Side-chain swaps in a minibinder against a metallo-beta-lactamase domain-containing protein

The starting design is a 94-residue minibinder that lays two helices across a mostly helical patch of its target, a metallo-beta-lactamase domain-containing protein.

Target sequence: MEDFKLEMLGFGSAFNSVEYGNTSGYFESDDSIYIIDCGSTVFNEILRRKLDLSKTINLIITHTHTDHIGSVGTFVEYSYFALGNKLDIFCAKEIESSLITILLASGVTNEMFNIHSHHNNTLDIDEIINITFYEVNHVDTLKAFAVVLEETENDRQLIYSGDINNYDVLKEMFISMIYKNVSSIYLDFSLNNSPVHENSLENLEQIVELFENSNIYLMHLDNTIEEYEWNLRKHYSDKKVKVAK

Starting design: SGFLRAQTAPLLKIIAVLKQELSDTFKRLDRTHARARARGGGDPEADAKDAADDAMDKAIIKSLIFEIKSKYAVIRAYREQIAKEEGTTPEPMN

Co-folded model of the target and the binder:
């Protein structure tokens, strides 16, 4: 069986998206597609890559910054008017109201989509994938969440940090998961010392030590791929830490 | 099945203690890194102590992870056996 990992629809930071796109990834099963985030570049990339939109589409939203939701409204309208489907959107309970408000303000109506959240932030999408949302710190002006995807049949886990200013908030979650089979970990990491994105190599090293058997992917790039790869070669020779691309 | 269930409770209590020790060790490691960063080098004796503390805490982390995983493996085996005996699905971990 192949690793439980994402195909990236984009991997750039908010202002590094012309070449790299807005950070988003997807996983595909036989009958379903699971997409994490849908920033301004993402829906066009979905169409450009010709993802099979006849499958059941499950859109997962980490937070409401525009580089993560900027084309959600377009995707909802395309699904409804072109495909005859109501797009299923999954988010943390804490951002549901904000996300609905943004969609309605943009002219989307309630009959065009389904939104799914739960008070304990754990949801079964279907028989294949469960989601858990974990609150993280990003900025003071909105709530942001990391996502854990569990592939239930094979007991495999995928961790996706979303935008996060310091991994420390996730340490208890990481410790709770060390008995699990974590295949892939996608981490926001800044080379430009951003105060709202993790930038500490020591904090990254701690995750590498905790998850020696996991593949770790750096995303939300605020520099060139080449600059990230140079820094990774200096610190990680075993290829367990890579750029998400 | 009652016997196997009775064996699980002590293991879960030990795991909780080990998880707390792991959390405390990560916090200690964070403090070592913050101290080293603030100093910025140029004190060989302090730098050597921070490197030794770092290496010790990383070794402790690896040991705690191994112990926790080992005990969870035992609990998983007990829960699979209970489910087999009762014709049910194994109780999920946490």

On the binder's first helix, Lys19, Leu22 and Phe26 gather around target Ile175, while Ser23, Asp30 and His33 meet polar residues nearby. On its second helix, Lys58 and Lys62 pair with target glutamates, and Ile65, Ile68, Lys69 and Tyr72 cover target Leu210 and the loop residues Ile178 and Tyr179.

All structures and outcomes here are computed predictions, not laboratory measurements. Each design makes one swap in the template, meaning the best design so far.

Design 1. L22F replaces binder Leu22, which rests against target Ile175. With this swap, binding is expected to decrease relative to the template. The variant cannot be placed on the target with confidence, so its contacts are unknown. The site may fit the shape of leucine too closely to accept a ring.

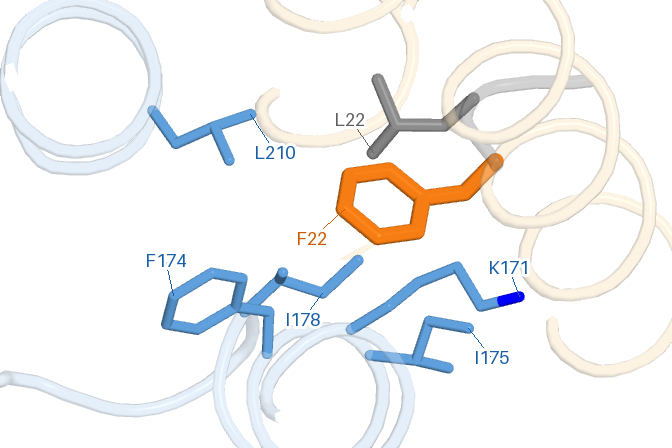
L22F near target Lys171, Phe174, Ile175, Ile178 and Leu210, with the old side chain gray, the new one orange and target residues blue. Throughout, dashed lines are the polar contacts of just the one model drawn; the text follows the consensus of the predictions, so the two can differ.

Design 2. K71L replaces Lys71, a residue of the binder's second helix with no consistent target contact. Given K71L, predicted binding is greatly improved, and this design becomes the template. Leu71 has no consistent contact either, and binder Phe26 loses its contact with target Lys171. The contacts do not explain the gain, though leucine might stabilize the binder's own fold.

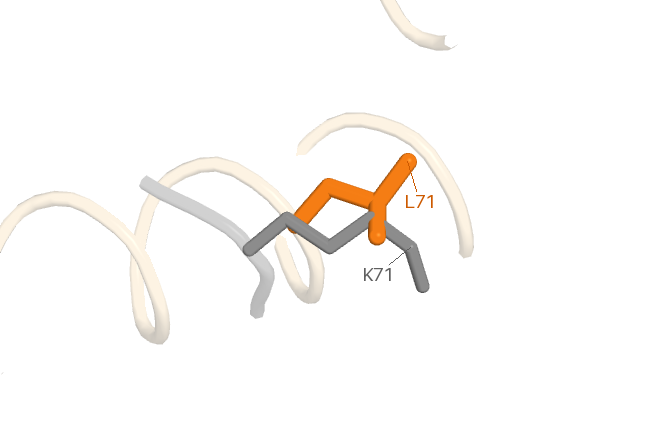
K71L, with no target residue close enough to be drawn.

Design 3. K19M replaces binder Lys19, which lies against target Ile175. The swap pushes predicted binding sharply downward. Met19 still touches Ile175, so the contacts leave the loss unexplained. One possibility is that the positive charge of lysine helps near this acidic target surface.

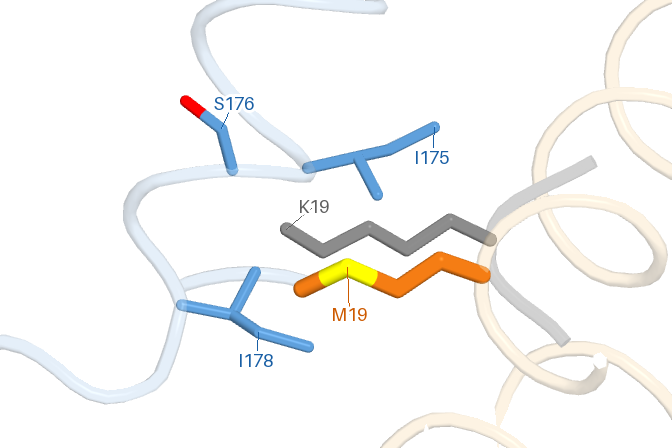
K19M beside target Ile175, Ser176 and Ile178.

Design 4. L29Q replaces Leu29 on the binder's first helix, where it leans on target Gln206. In the L29Q variant, the binder's modelled hold on the target is stronger, and the swap joins K71L in the template. Gln29 forms a hydrogen bond to Gln206, whose amide is probably better served by a polar partner than by a hydrocarbon.

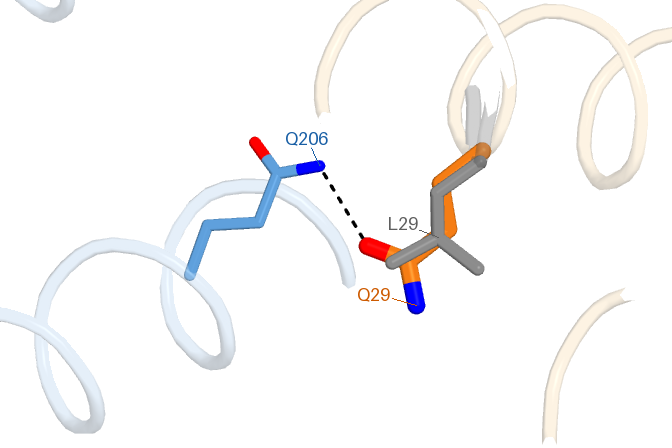
L29Q beside target Gln206.

Design 5. I68L changes the branching of binder Ile68, which contacts target Ile178 from the second helix. The binder carrying I68L roughly matches the template in predicted binding, and the swap is not kept. Leu68 makes the same contact, suggesting that either shape provides enough nonpolar surface.

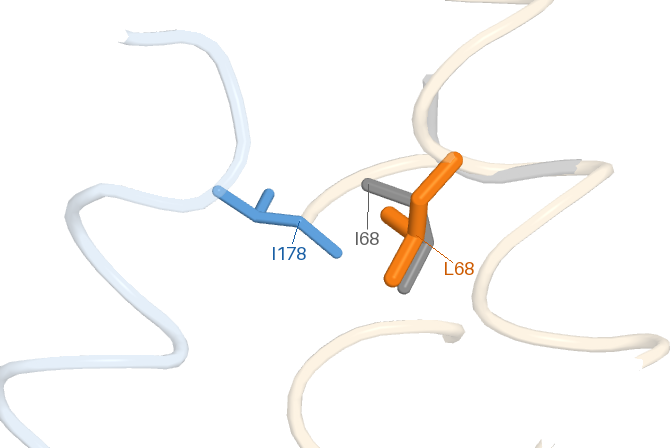
I68L beside target Ile178.

Design 6. Y72R replaces binder Tyr72, which covers Ile178 and Tyr179 in the target loop. Once this swap is made, binding is expected to fall far below that of the template. No reliable arrangement of the complex emerges. A flexible, charged side chain is probably a poor substitute for an aromatic ring against these largely nonpolar residues.

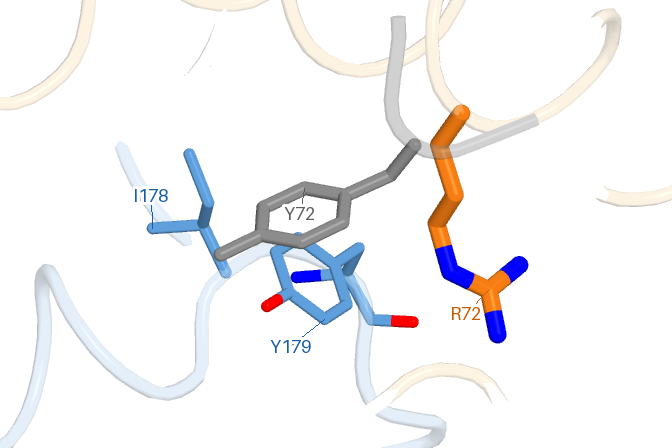
Y72R near target Ile178 and Tyr179.

Design 7. K62R replaces binder Lys62, which lies along target Glu209 and forms a salt bridge with it. Given K62R, expected binding is essentially unaltered, and the template keeps lysine. Arg62 preserves both interactions, so either positive group appears to serve.

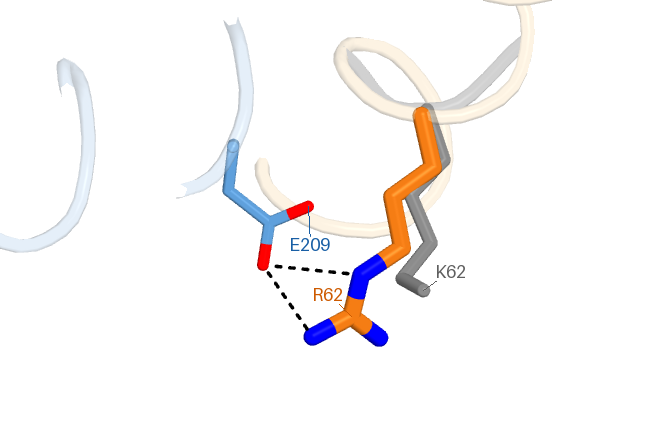
K62R beside target Glu209.

Design 8. D30E lengthens binder Asp30, which forms a salt bridge with target Lys171 and a hydrogen bond with Gln206, close to the like charge of Asp168. The swap drives predicted binding steeply downward. Glu30 loses both favorable interactions and stays near Asp168. Binder Phe26 regains target Lys171, but binder Arg37 loses target Asn199 and its salt bridge to Glu202, and binder Ile65 loses target Ile178. The extra methylene probably carries the carboxylate past its partners while leaving the repulsion in place.

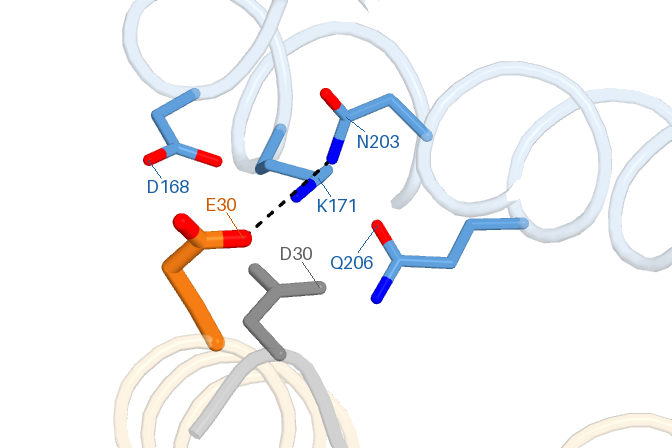
D30E among target Asp168, Lys171, Asn203 and Gln206.

Design 9. N94D adds a negative charge at the binder's last residue, Asn94, which sits in a loop and only grazes target Tyr179. In this variant, the computed hold on the target is about the same, and the template stands. Asp94 rests against Tyr179, hydrogen-bonds to it and forms a salt bridge with target Lys180. At a chain end, the cost of lost mobility and hydration may cancel such gains.

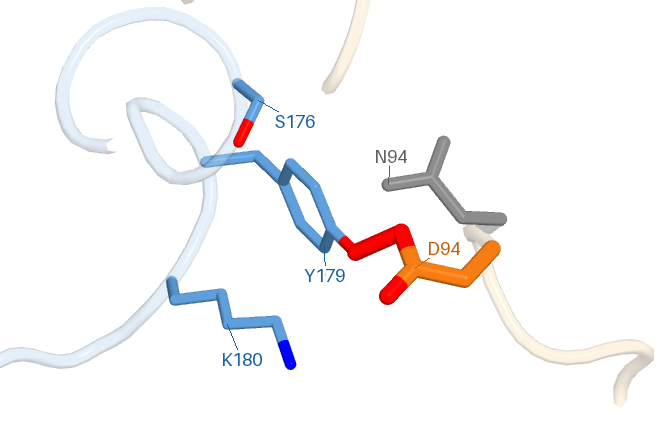
N94D near target Ser176, Tyr179 and Lys180.

Design 10. K69R replaces binder Lys69, which touches target Ile178 and hydrogen-bonds to the backbone of Leu210. The binder carrying K69R is predicted to bind about as well as the template, which retains lysine. Arg69 keeps these contacts and adds a hydrogen bond to the Ile178 backbone, perhaps merely replacing one made by water.

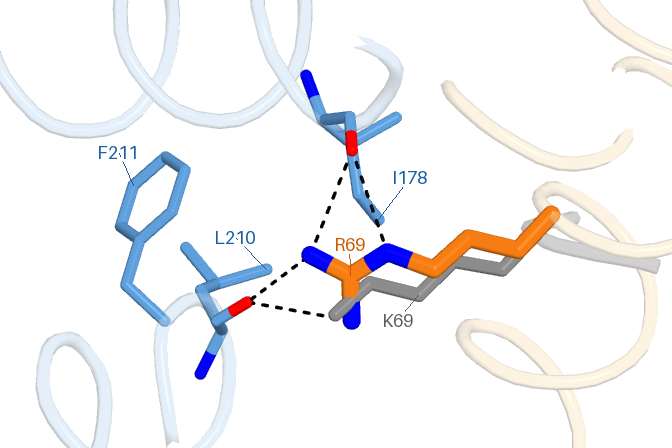
K69R near target Ile178, Leu210 and Phe211.

Design 11. F26Y adds a hydroxyl to binder Phe26, which sits against target Ile175, Gln206 and Leu210 and makes a backbone hydrogen bond with Gln206. With this swap, binding is expected to decrease relative to the template. Tyr26 still touches Ile175 and Gln206 but loses Leu210 and the hydrogen bond, and binder Lys62 no longer lies against target Glu209. The mostly nonpolar site seems to accommodate a polar tip poorly.

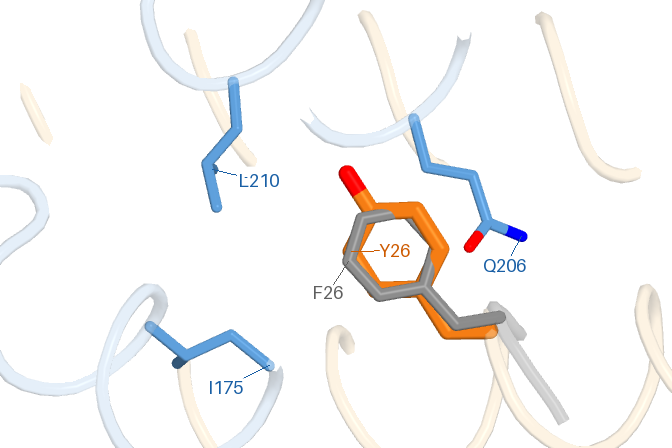
F26Y among target Ile175, Gln206 and Leu210.

Design 12. F26R replaces the same binder ring, between target Ile175, Gln206 and Leu210, with arginine. Given F26R, predicted binding is greatly diminished. The binder's placement is too uncertain to assign contacts. Burying a charge here is probably even more costly than burying a hydroxyl.

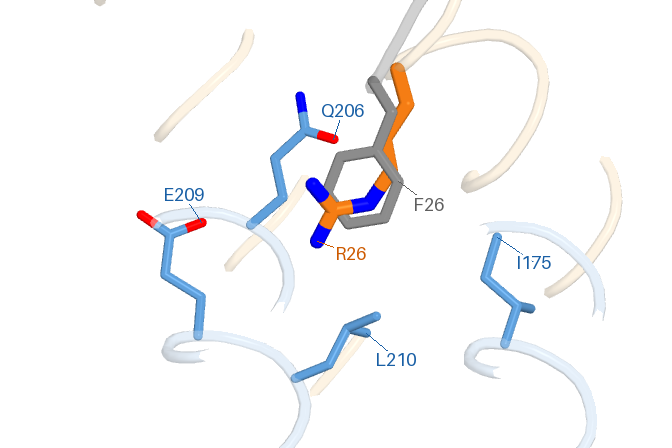
F26R near target Ile175, Gln206, Glu209 and Leu210.

Design 13. L22M puts an unbranched side chain in place of binder Leu22, against target Ile175. The swap pushes predicted binding downward. Met22 keeps that contact, but binder Lys62 loses its packing against target Glu209, and binder Lys69 loses target Ile178 and Leu210. Together with L22F, this suggests that the shape of leucine helps seat the binder and that hydrophobicity alone is insufficient.

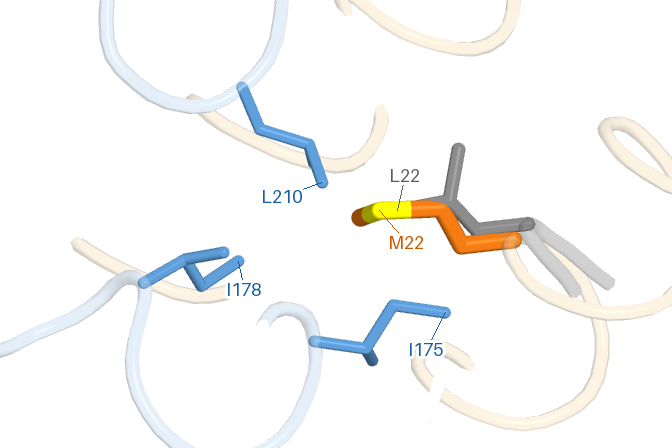
L22M near target Ile175, Ile178 and Leu210.

Design 14. I61K replaces Ile61 on the binder's second helix, which only brushes target Glu209. In the I61K variant, the modelled hold on the target is much weaker. Lys61 forms a salt bridge with Glu209, while binder Lys62 and Ile65 stop packing against that residue. The new lysine may compete for a glutamate that is already paired, and losing isoleucine may also loosen the binder's own packing.

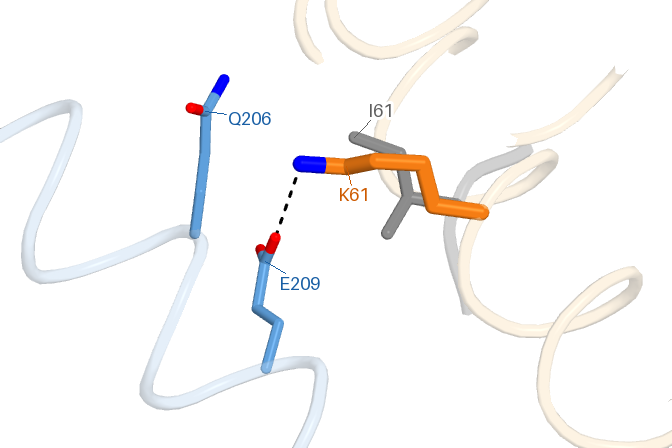
I61K near target Gln206 and Glu209.

Design 15. Q29R replaces binder Gln29, the hydrogen-bond partner of target Gln206. The binder carrying Q29R is predicted to underperform the template by a wide margin. Arg29 trades that bond for salt bridges with target Glu205 and Glu209. Binder Lys62 and Ile65 lose their packing against Glu209, and binder Lys69 loses its bond to the backbone of target Leu210. Of leucine, glutamine and arginine, the neutral amide seems best able to satisfy Gln206 without disturbing the second helix.

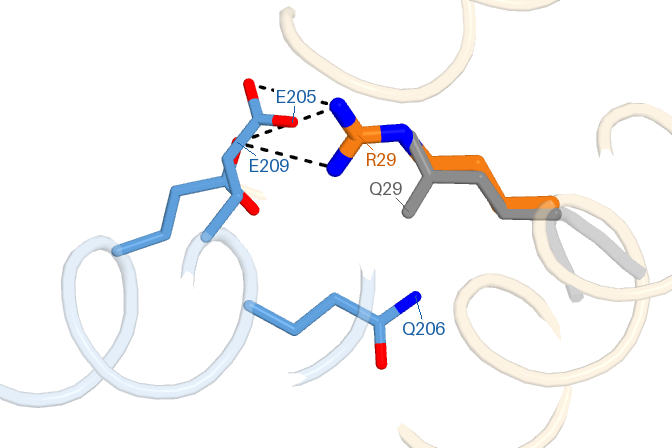
Q29R near target Glu205, Gln206 and Glu209.

Design 16. I65K replaces binder Ile65, which nestles against target Ile178, Glu209 and Leu210. Once this swap is made, binding is expected to drop below that of the template. Lys65 keeps Leu210, hydrogen-bonds to the Glu209 backbone and forms a salt bridge with target Glu212. However, binder residues 65, 69 and 72 all lose Ile178, and Lys69 loses its bond to Leu210. The new polar contacts apparently do not repay the lost nonpolar cover.

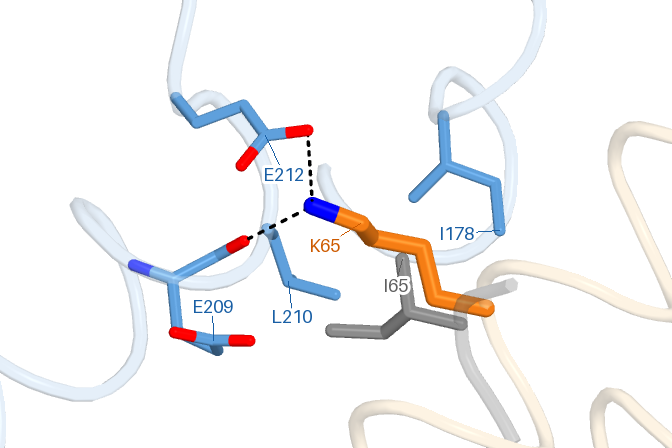
I65K among target Ile178, Glu209, Leu210 and Glu212.

The best design overall is design 4, which carries K71L and L29Q. Its interface is modelled with confidence, and it is predicted to bind far better than the starting design.

Final design: SGFLRAQTAPLLKIIAVLKQELSDTFKRQDRTHARARARGGGDPEADAKDAADDAMDKAIIKSLIFEIKSLYAVIRAYREQIAKEEGTTPEPMN

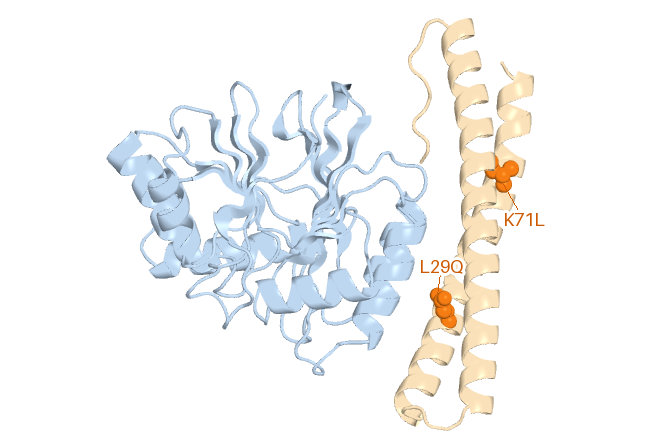
The final complex, with the target pale blue, the binder pale orange and the K71L and L29Q side chains as orange spheres.

The predictions favor a binder that closely covers target Ile175, Ile178, Tyr179 and Leu210 with nonpolar side chains. Binder Leu22, Phe26, Ile65 and Tyr72 carry this surface and fare better than every replacement tried, while position 68 accepts isoleucine or leucine. Around it, the favored binder residues are Gln29 for target Gln206, the short Asp30 for target Lys171 and Gln206, lysine at 19, and lysine or arginine at 62 and 69. Leucine is preferred to lysine at 71, despite making no consistent target contact.

The predictions disfavor putting polar or charged groups on the nonpolar patch, reshaping binder Leu22 and lengthening binder Asp30. They also give no reason to pursue extra salt bridges: those from binder positions 29, 61 and 65 come with lost packing and weaker predicted binding, and the one from position 94 brings no clear gain.